Substitutions in a minibinder against CheA

The target is the bacterial chemotaxis histidine kinase CheA.

Target sequence: MTNENIKIIFAEDDDLTREMYSVKFHIDGFDIVSVRSGKEALKSIENRIPDVIVSDIVMPDGDGLFLLEKVKDKSETKKIPFIVLTNLFSDEDKKEALALGADEYLVKADTTPKNLVEKVKNIIKNK

Starting minibinder sequence: DDDIDDDADEILDLAFEVVQLLRRSGPDKRPVRRVARRAARRFRRLFARHGFTGDISRRIARLILRALARQ

Structure prediction before any mutation:
């Protein structure tokens, strides 16, 4: 199965970090849409439902928990796998995201671009 | 060419190291510059072996330029 029909929305406000992860998805053939905020992510979702959402928590103009709550609040989007990818590594931050319905919680320091793509492939495969 | 994906992964691993160093670094940016220059050398190798193959080479070049601009 090719990746070219798999749409990813990736929300990350730091330009270097966003491009680094996005390049790997692009190389591996995913339809990657990269945005800088939770509000931009919601707009992209309204245009076309993605297969997976990957989001940082800390972002201006609608953070990742805002995005997560909005996605999980609607029947059309609540089943979309939602991966948190963030620098926040406290147990409290992780528990909060999972309680709101995040499907995975990944720490950027531990997650190379290759690792992230493999996690996305696995979550899609297990749907 | 299967080798383009491997070359790109090496450059992305170096970019990941740059990102981690930028998070941890104080005023001394020499480690960041060193890793970013290695990434640039690997990109020249990728270009020499494969040429410009559409968007992939362009995006990798932009990534390297962004990493170097941060030093």

The structures and binding outcomes described here are all predictions, with no laboratory measurements behind them.

In silico, combining p.Ile60Glu, p.Arg66Ala and p.Arg70Phe should greatly lower affinity relative to the starting design. The binder gives up the arginines that form salt bridges with target Glu19 and Asp14, and puts a charge near target Val23. No reliable binding pose emerges, and the starting design remains the current lead.

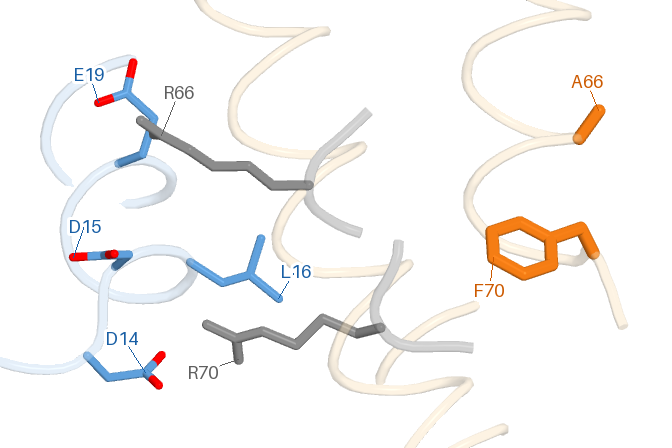
Binder p.Arg70Phe and p.Arg66Ala overlaid on the earlier pose, with old side chains gray, new ones orange, and target Asp14, Leu16 and Glu19 blue. Only one of the repeated predictions is pictured each time, with dashes for its possible hydrogen bonds; the description keeps to bonds found in a majority of the models.

The variant with p.Leu12Phe and p.Arg23Glu is predicted to be a much weaker binder than the current lead. Binder Leu12 originally nestles against target Met20, Val23 and Lys24, and Arg23 against target Asn87. A bulkier ring may crowd the first site, but the variant cannot be placed with confidence.

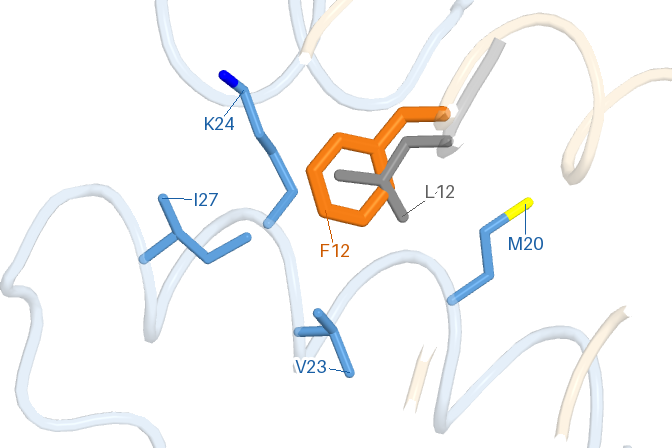
Binder p.Leu12Phe beside target Met20, Val23 and Lys24.

With p.Phe43Leu and p.Arg70Glu, the binder is expected to underperform the current lead. Its Phe43 has no consistent target contact, whereas Arg70 pairs with target Asp14. Reversing that charge could turn attraction into repulsion, though no dependable pose is available to check this.

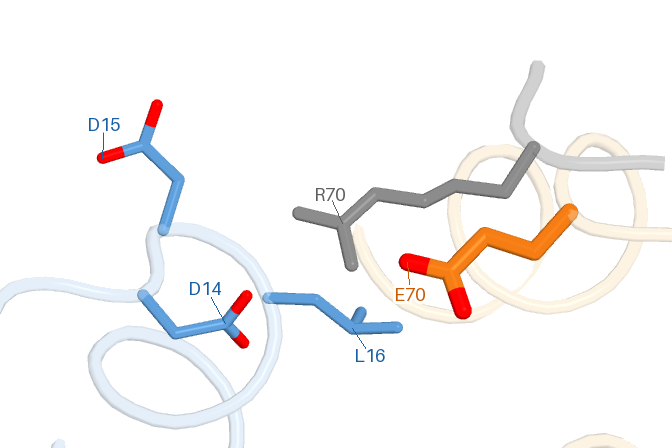
Binder p.Arg70Glu near target Asp14, Asp15 and Leu16.

Carrying p.Phe16Val and p.Arg70Leu, the binder forms a modelled interaction far weaker than that of the current lead. Valine probably cannot span target Met20, Thr111, Thr112 and Pro113 as the phenyl ring does, and leucine cannot form a salt bridge with target Asp14. The resulting pose is uncertain.

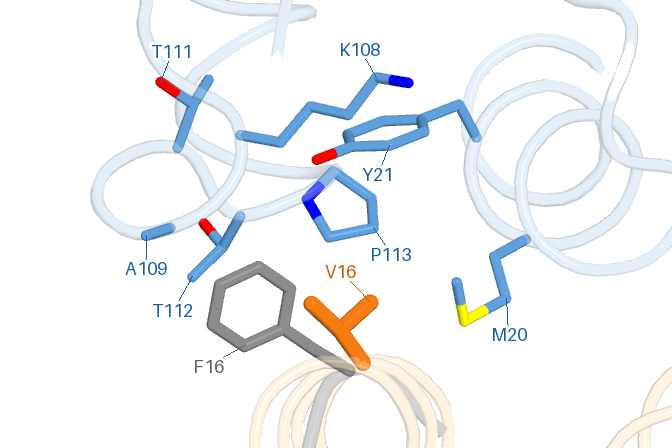
Binder p.Phe16Val with target Met20, Thr111, Thr112 and Pro113.

In silico, p.Gln20Lys should raise affinity for the target. The binder's glutamine grazes target Lys108 and Ala109, and the lysine grazes only Ala109. Elsewhere, binder Asp55 settles against target His26, while binder Arg59 loses its salt bridge to target Glu19 and its packing against Ser22 and Val23. These contacts do not readily explain the gain. The variant becomes the current lead.

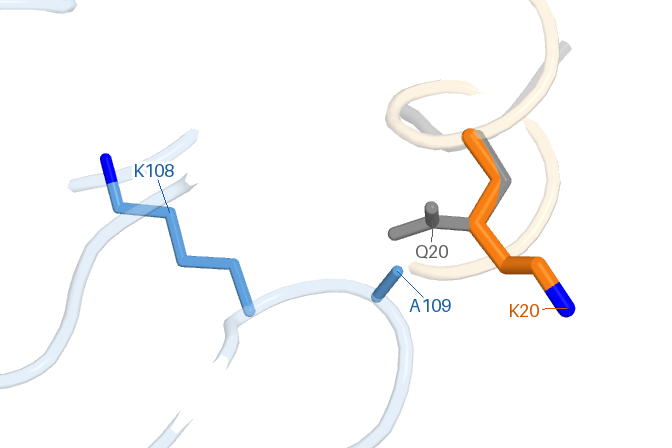
Binder p.Gln20Lys near target Lys108 and Ala109.

As a variant of the current lead, p.Ala8Trp with p.Asp55Asn is predicted to be a weaker binder. Tryptophan makes fuller contact with target Ile27, but asparagine loses the hydrogen bond to target His26. Binder Leu12 and Ala15 also leave target Met20, and binder Arg23 stops packing against target Asn87. These losses may outweigh the gains, which include a restored salt bridge from binder Arg59.

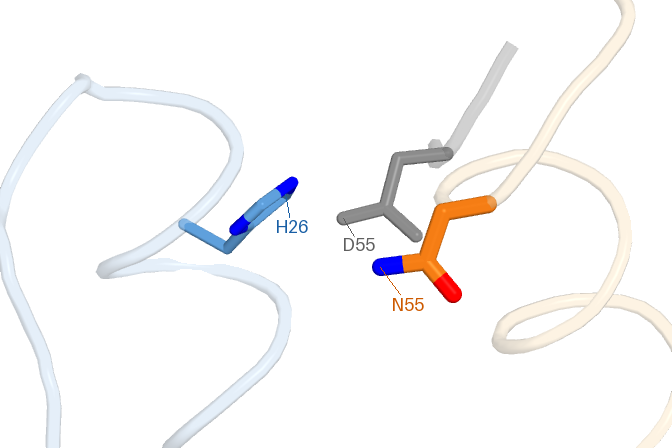
Binder p.Asp55Asn beside target His26.

With p.Leu63Ala, the binder is expected to fall short of the current lead. This third-helix leucine lies against target Glu19 and Met20, whereas alanine meets Leu16 and Glu19. Binder Arg59 replaces Arg62 as the partner of target Glu19, and packing against target His26 is lost. A methyl group seems too small to cover the methionine and keep the helix seated as before.

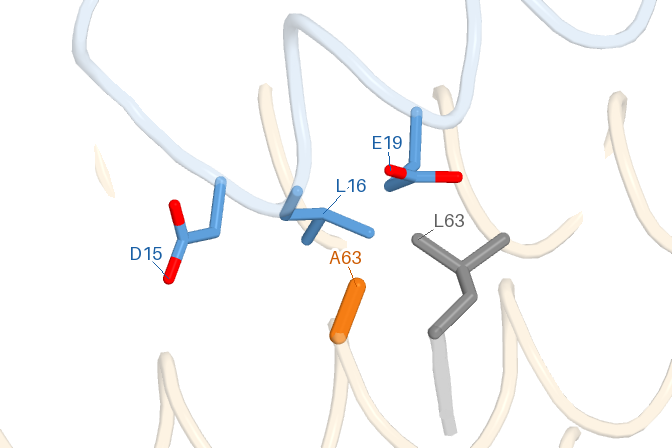
Binder p.Leu63Ala with target Leu16 and Glu19, the old binder overlaid on the new pose.

Carrying p.Ile60Thr and p.Arg62Asn, the binder is predicted to interact far more weakly than the current lead. Its Ile60 only brushes target Val23, while Arg62 forms a salt bridge with target Glu19. No convincing pose is found. Beyond removing a charge, the pair introduces residues that favor helices less, which might unsettle the third helix.

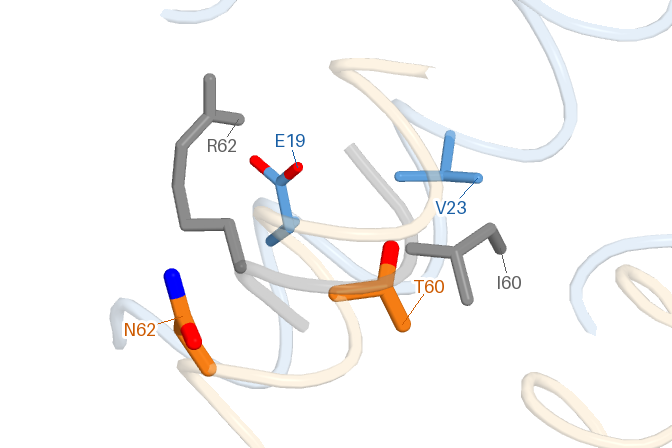
Binder p.Ile60Thr and p.Arg62Asn near target Glu19 and Val23.

In silico, p.Ala8Leu together with p.Phe16His should increase affinity. Leucine rests against target Ile27, which alanine scarcely reaches. Histidine keeps the phenyl ring's contacts, adds target Ala109, and forms hydrogen bonds to the backbone of target Lys108 and Thr111. A polar ring plausibly suits this mix of nonpolar surface and available backbone, though neither substitution is tested alone. Both enter the current lead.

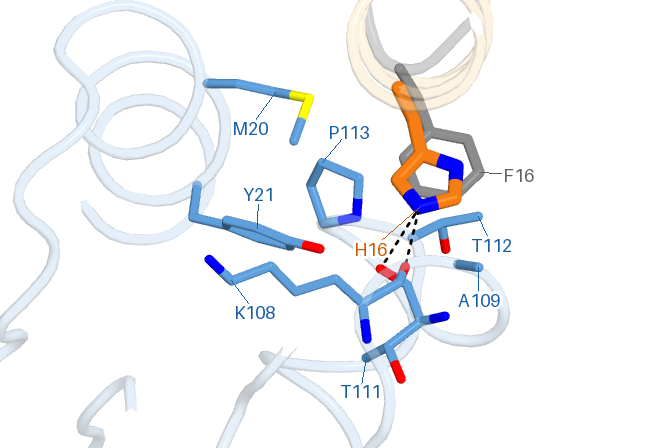
Binder p.Phe16His among target Met20, Lys108, Ala109, Thr111 and Pro113.

The variant combining p.Ala15Val, p.Asp55Glu and p.Arg59Leu is computed to be a stronger binder than the current lead. Valine maintains contact with target Met20, and glutamate preserves the hydrogen bond to target His26. Leucine stays against His26 but gives up target Val23 and the salt bridge to Glu19, which binder Arg62 and Arg66 take over. That rearrangement may serve the acidic site better. All three substitutions are carried forward.

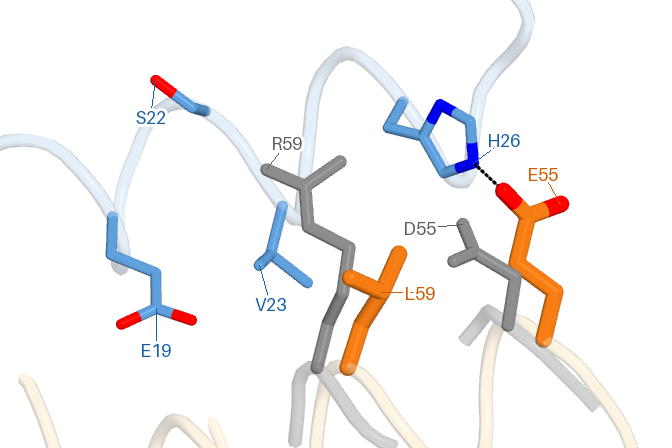
Binder p.Arg59Leu and p.Asp55Glu with target Glu19, Val23 and His26.

With p.Asp13Asn, p.His16Arg and p.Ile56Trp, the binder is expected to underperform the current lead by a wide margin. Its Asp13 only skims target Thr112, but His16 bonds to the target backbone and Ile56 leans on target Ile27. Arginine and tryptophan may fit those sites poorly, although the complex is too uncertain to tell.

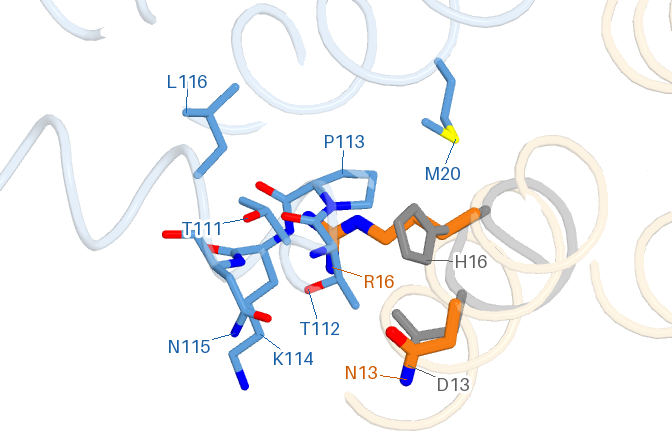
Binder p.His16Arg and p.Asp13Asn overlaid on the earlier pose, near target Met20, Thr111, Thr112 and Pro113.

Carrying p.Arg23Asp and p.Val35Ile, the binder forms a predicted interaction weaker than that of the current lead. Aspartate retains a hydrogen bond to target Asn87 but loses arginine's packing there. Binder position 35, on the second helix, has no regular target contact before or after, so the contacts leave the cause unclear.

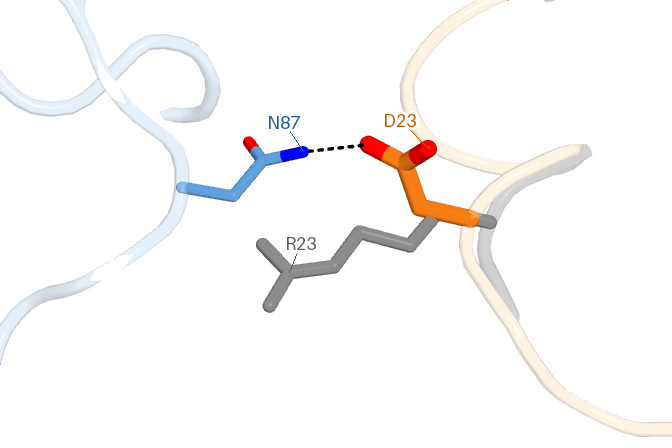
Binder p.Arg23Asp beside target Asn87.

In silico, p.Leu12Arg should sharply lower affinity. In the current lead, Leu12 sits against target Lys24 and Pro113, and this substitution alone leaves no trustworthy pose. A long, positively charged side chain probably suits neither the nonpolar packing nor the neighboring lysine.

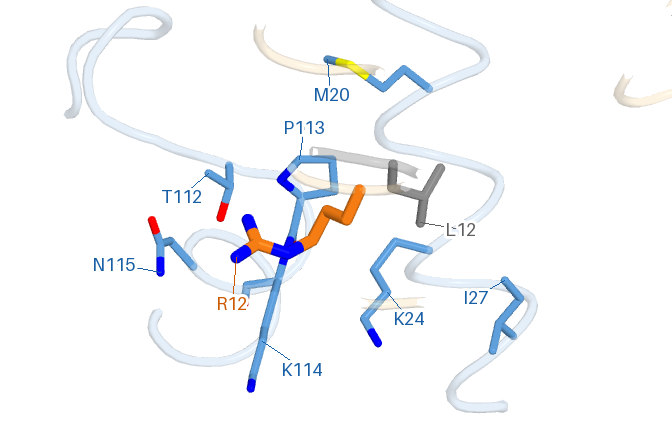
Binder p.Leu12Arg overlaid on the earlier pose, near target Met20, Lys24 and Pro113.

The variant with p.Arg23Gln, p.Glu55Met and p.Arg70Lys is predicted to be a much weaker binder than the current lead. Glutamine still bonds to target Asn87, and methionine trades a hydrogen bond for packing against target Val23 and His26. Lysine, despite its charge, holds neither target Asp14 nor Leu16, suggesting that arginine's reach and shape matter. Binder Leu63 also loses its packing against target Glu19 and Met20.

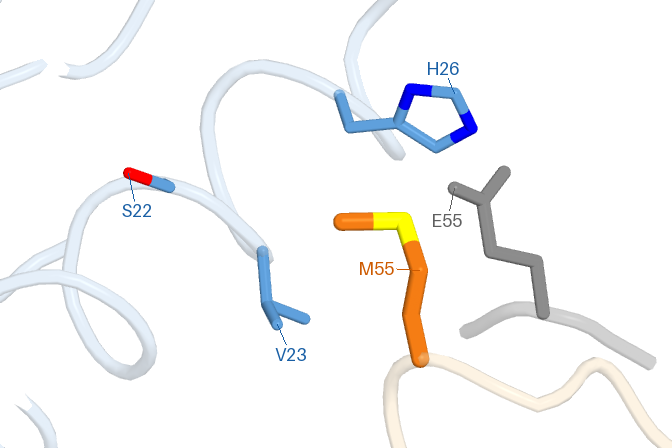
Binder p.Glu55Met with target Val23 and His26, the old binder overlaid on the new pose.

With p.Asp5Met and p.Phe52Val, the binder is expected to perform much like the current lead. Methionine adds a contact with target Ile27, while binder loop position 52 has no persistent contact either way. An extra contact need not bring a net gain, and neither substitution is kept.

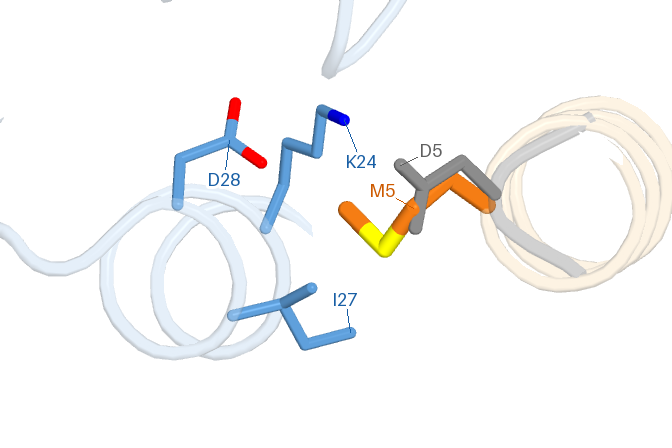
Binder p.Asp5Met near target Lys24, Ile27 and Asp28.

Carrying p.Val18Ile, p.Leu22Phe and p.Leu63Ile, the binder forms a computed interaction far weaker than that of the current lead. Binder positions 18 and 22 lose their light contact with target Leu16, and binder Ala67 stops packing there. Binder Ile63 meets target Leu16, Glu19 and Val23 but misses Met20. All three positions stay hydrophobic, so shape is the likely problem.

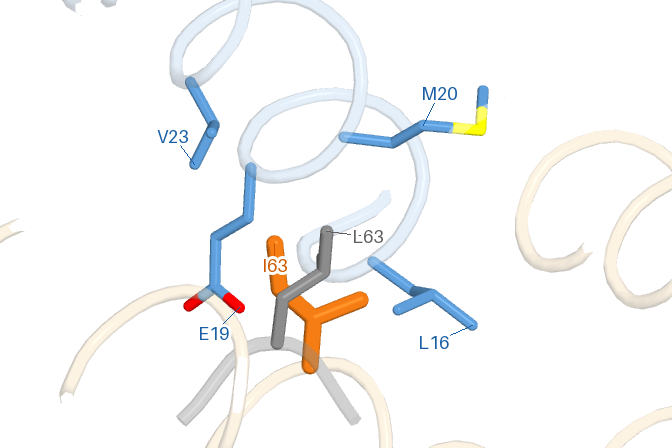
Binder p.Leu63Ile among target Leu16, Glu19, Met20 and Val23.

In silico, combining p.Arg23Asp, p.Glu55Asp and p.Ser57Ala should leave affinity about unchanged. Binder Asp23 bonds to target Asn87, Asp55 loses the bond to target His26, and binder position 57 remains without a stable contact. Neither the arginine nor the His26 bond appears essential in this combination. The current lead stands.

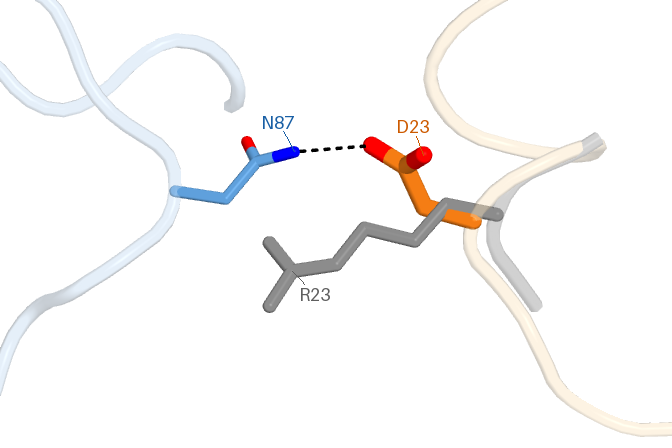
Binder p.Arg23Asp with target Asn87.

As a variant of the current lead, p.Val15Met with p.Glu55Gln is predicted to bind about equally well. Methionine contacts target Met20 as valine does, glutamine lets go of target His26, and binder Val19 gains target Thr17. Position 15 seems to have room for a longer side chain, but the pair is not adopted.

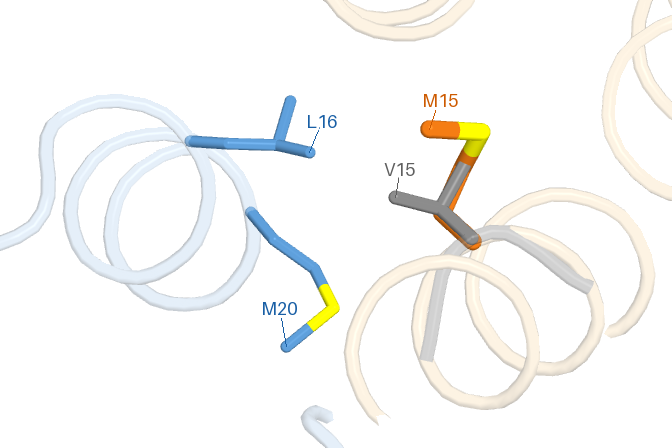
Binder p.Val15Met beside target Leu16 and Met20.

With p.Glu55Met and p.Arg66Pro, the binder is expected to fall far behind the current lead. The hydrogen bond to target His26 and binder Arg66's salt bridge to target Glu19 disappear. Nearby, binder Ala67 leaves target Leu16, and binder Arg70 loses its bridge to target Asp14. Proline lacks a backbone amide hydrogen and may distort this end of the helix.

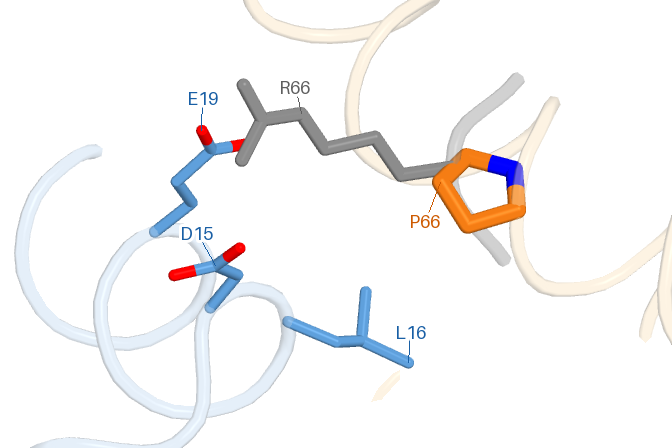
Binder p.Arg66Pro near target Asp15, Leu16 and Glu19.

The best design overall carries p.Ala8Leu, p.Ala15Val, p.Phe16His, p.Gln20Lys, p.Asp55Glu and p.Arg59Leu, and is predicted to bind far better than the starting design.

Final sequence: DDDIDDDLDEILDLVHEVVKLLRRSGPDKRPVRRVARRAARRFRRLFARHGFTGEISRLIARLILRALARQ

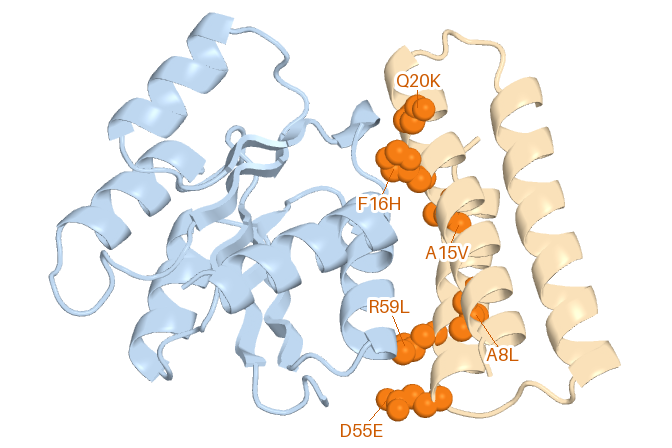
The final complex, with the target pale blue, the binder pale orange and the substituted side chains as orange spheres.

The predictions favor a binder whose first and third helices cover target Leu16, Met20, Ile27 and Pro113 with aliphatic side chains. Binder Leu12 and Leu63 have support from single substitutions, and Leu8, Val15, Val19 and Ile56 extend that surface. Lysine is preferred to glutamine at binder position 20. At position 16, the favored design has a histidine that both packs and bonds to the target backbone, though its benefit is seen only alongside Leu8.

Around this surface, the favored arrangement pairs opposite charges: binder Arg62 and Arg66 with target Glu19, binder Arg70 with target Asp14, and binder Asp9 with target Lys24. Binder position 59 can be a leucine against target His26, and positions 15 and 55 tolerate some variety. The predictions argue against arginine at binder position 12 and alanine at 63. From combined substitutions only, they also caution against valine or arginine at 16, polar residues at 60, proline at 66, and replacing Arg70, even with lysine.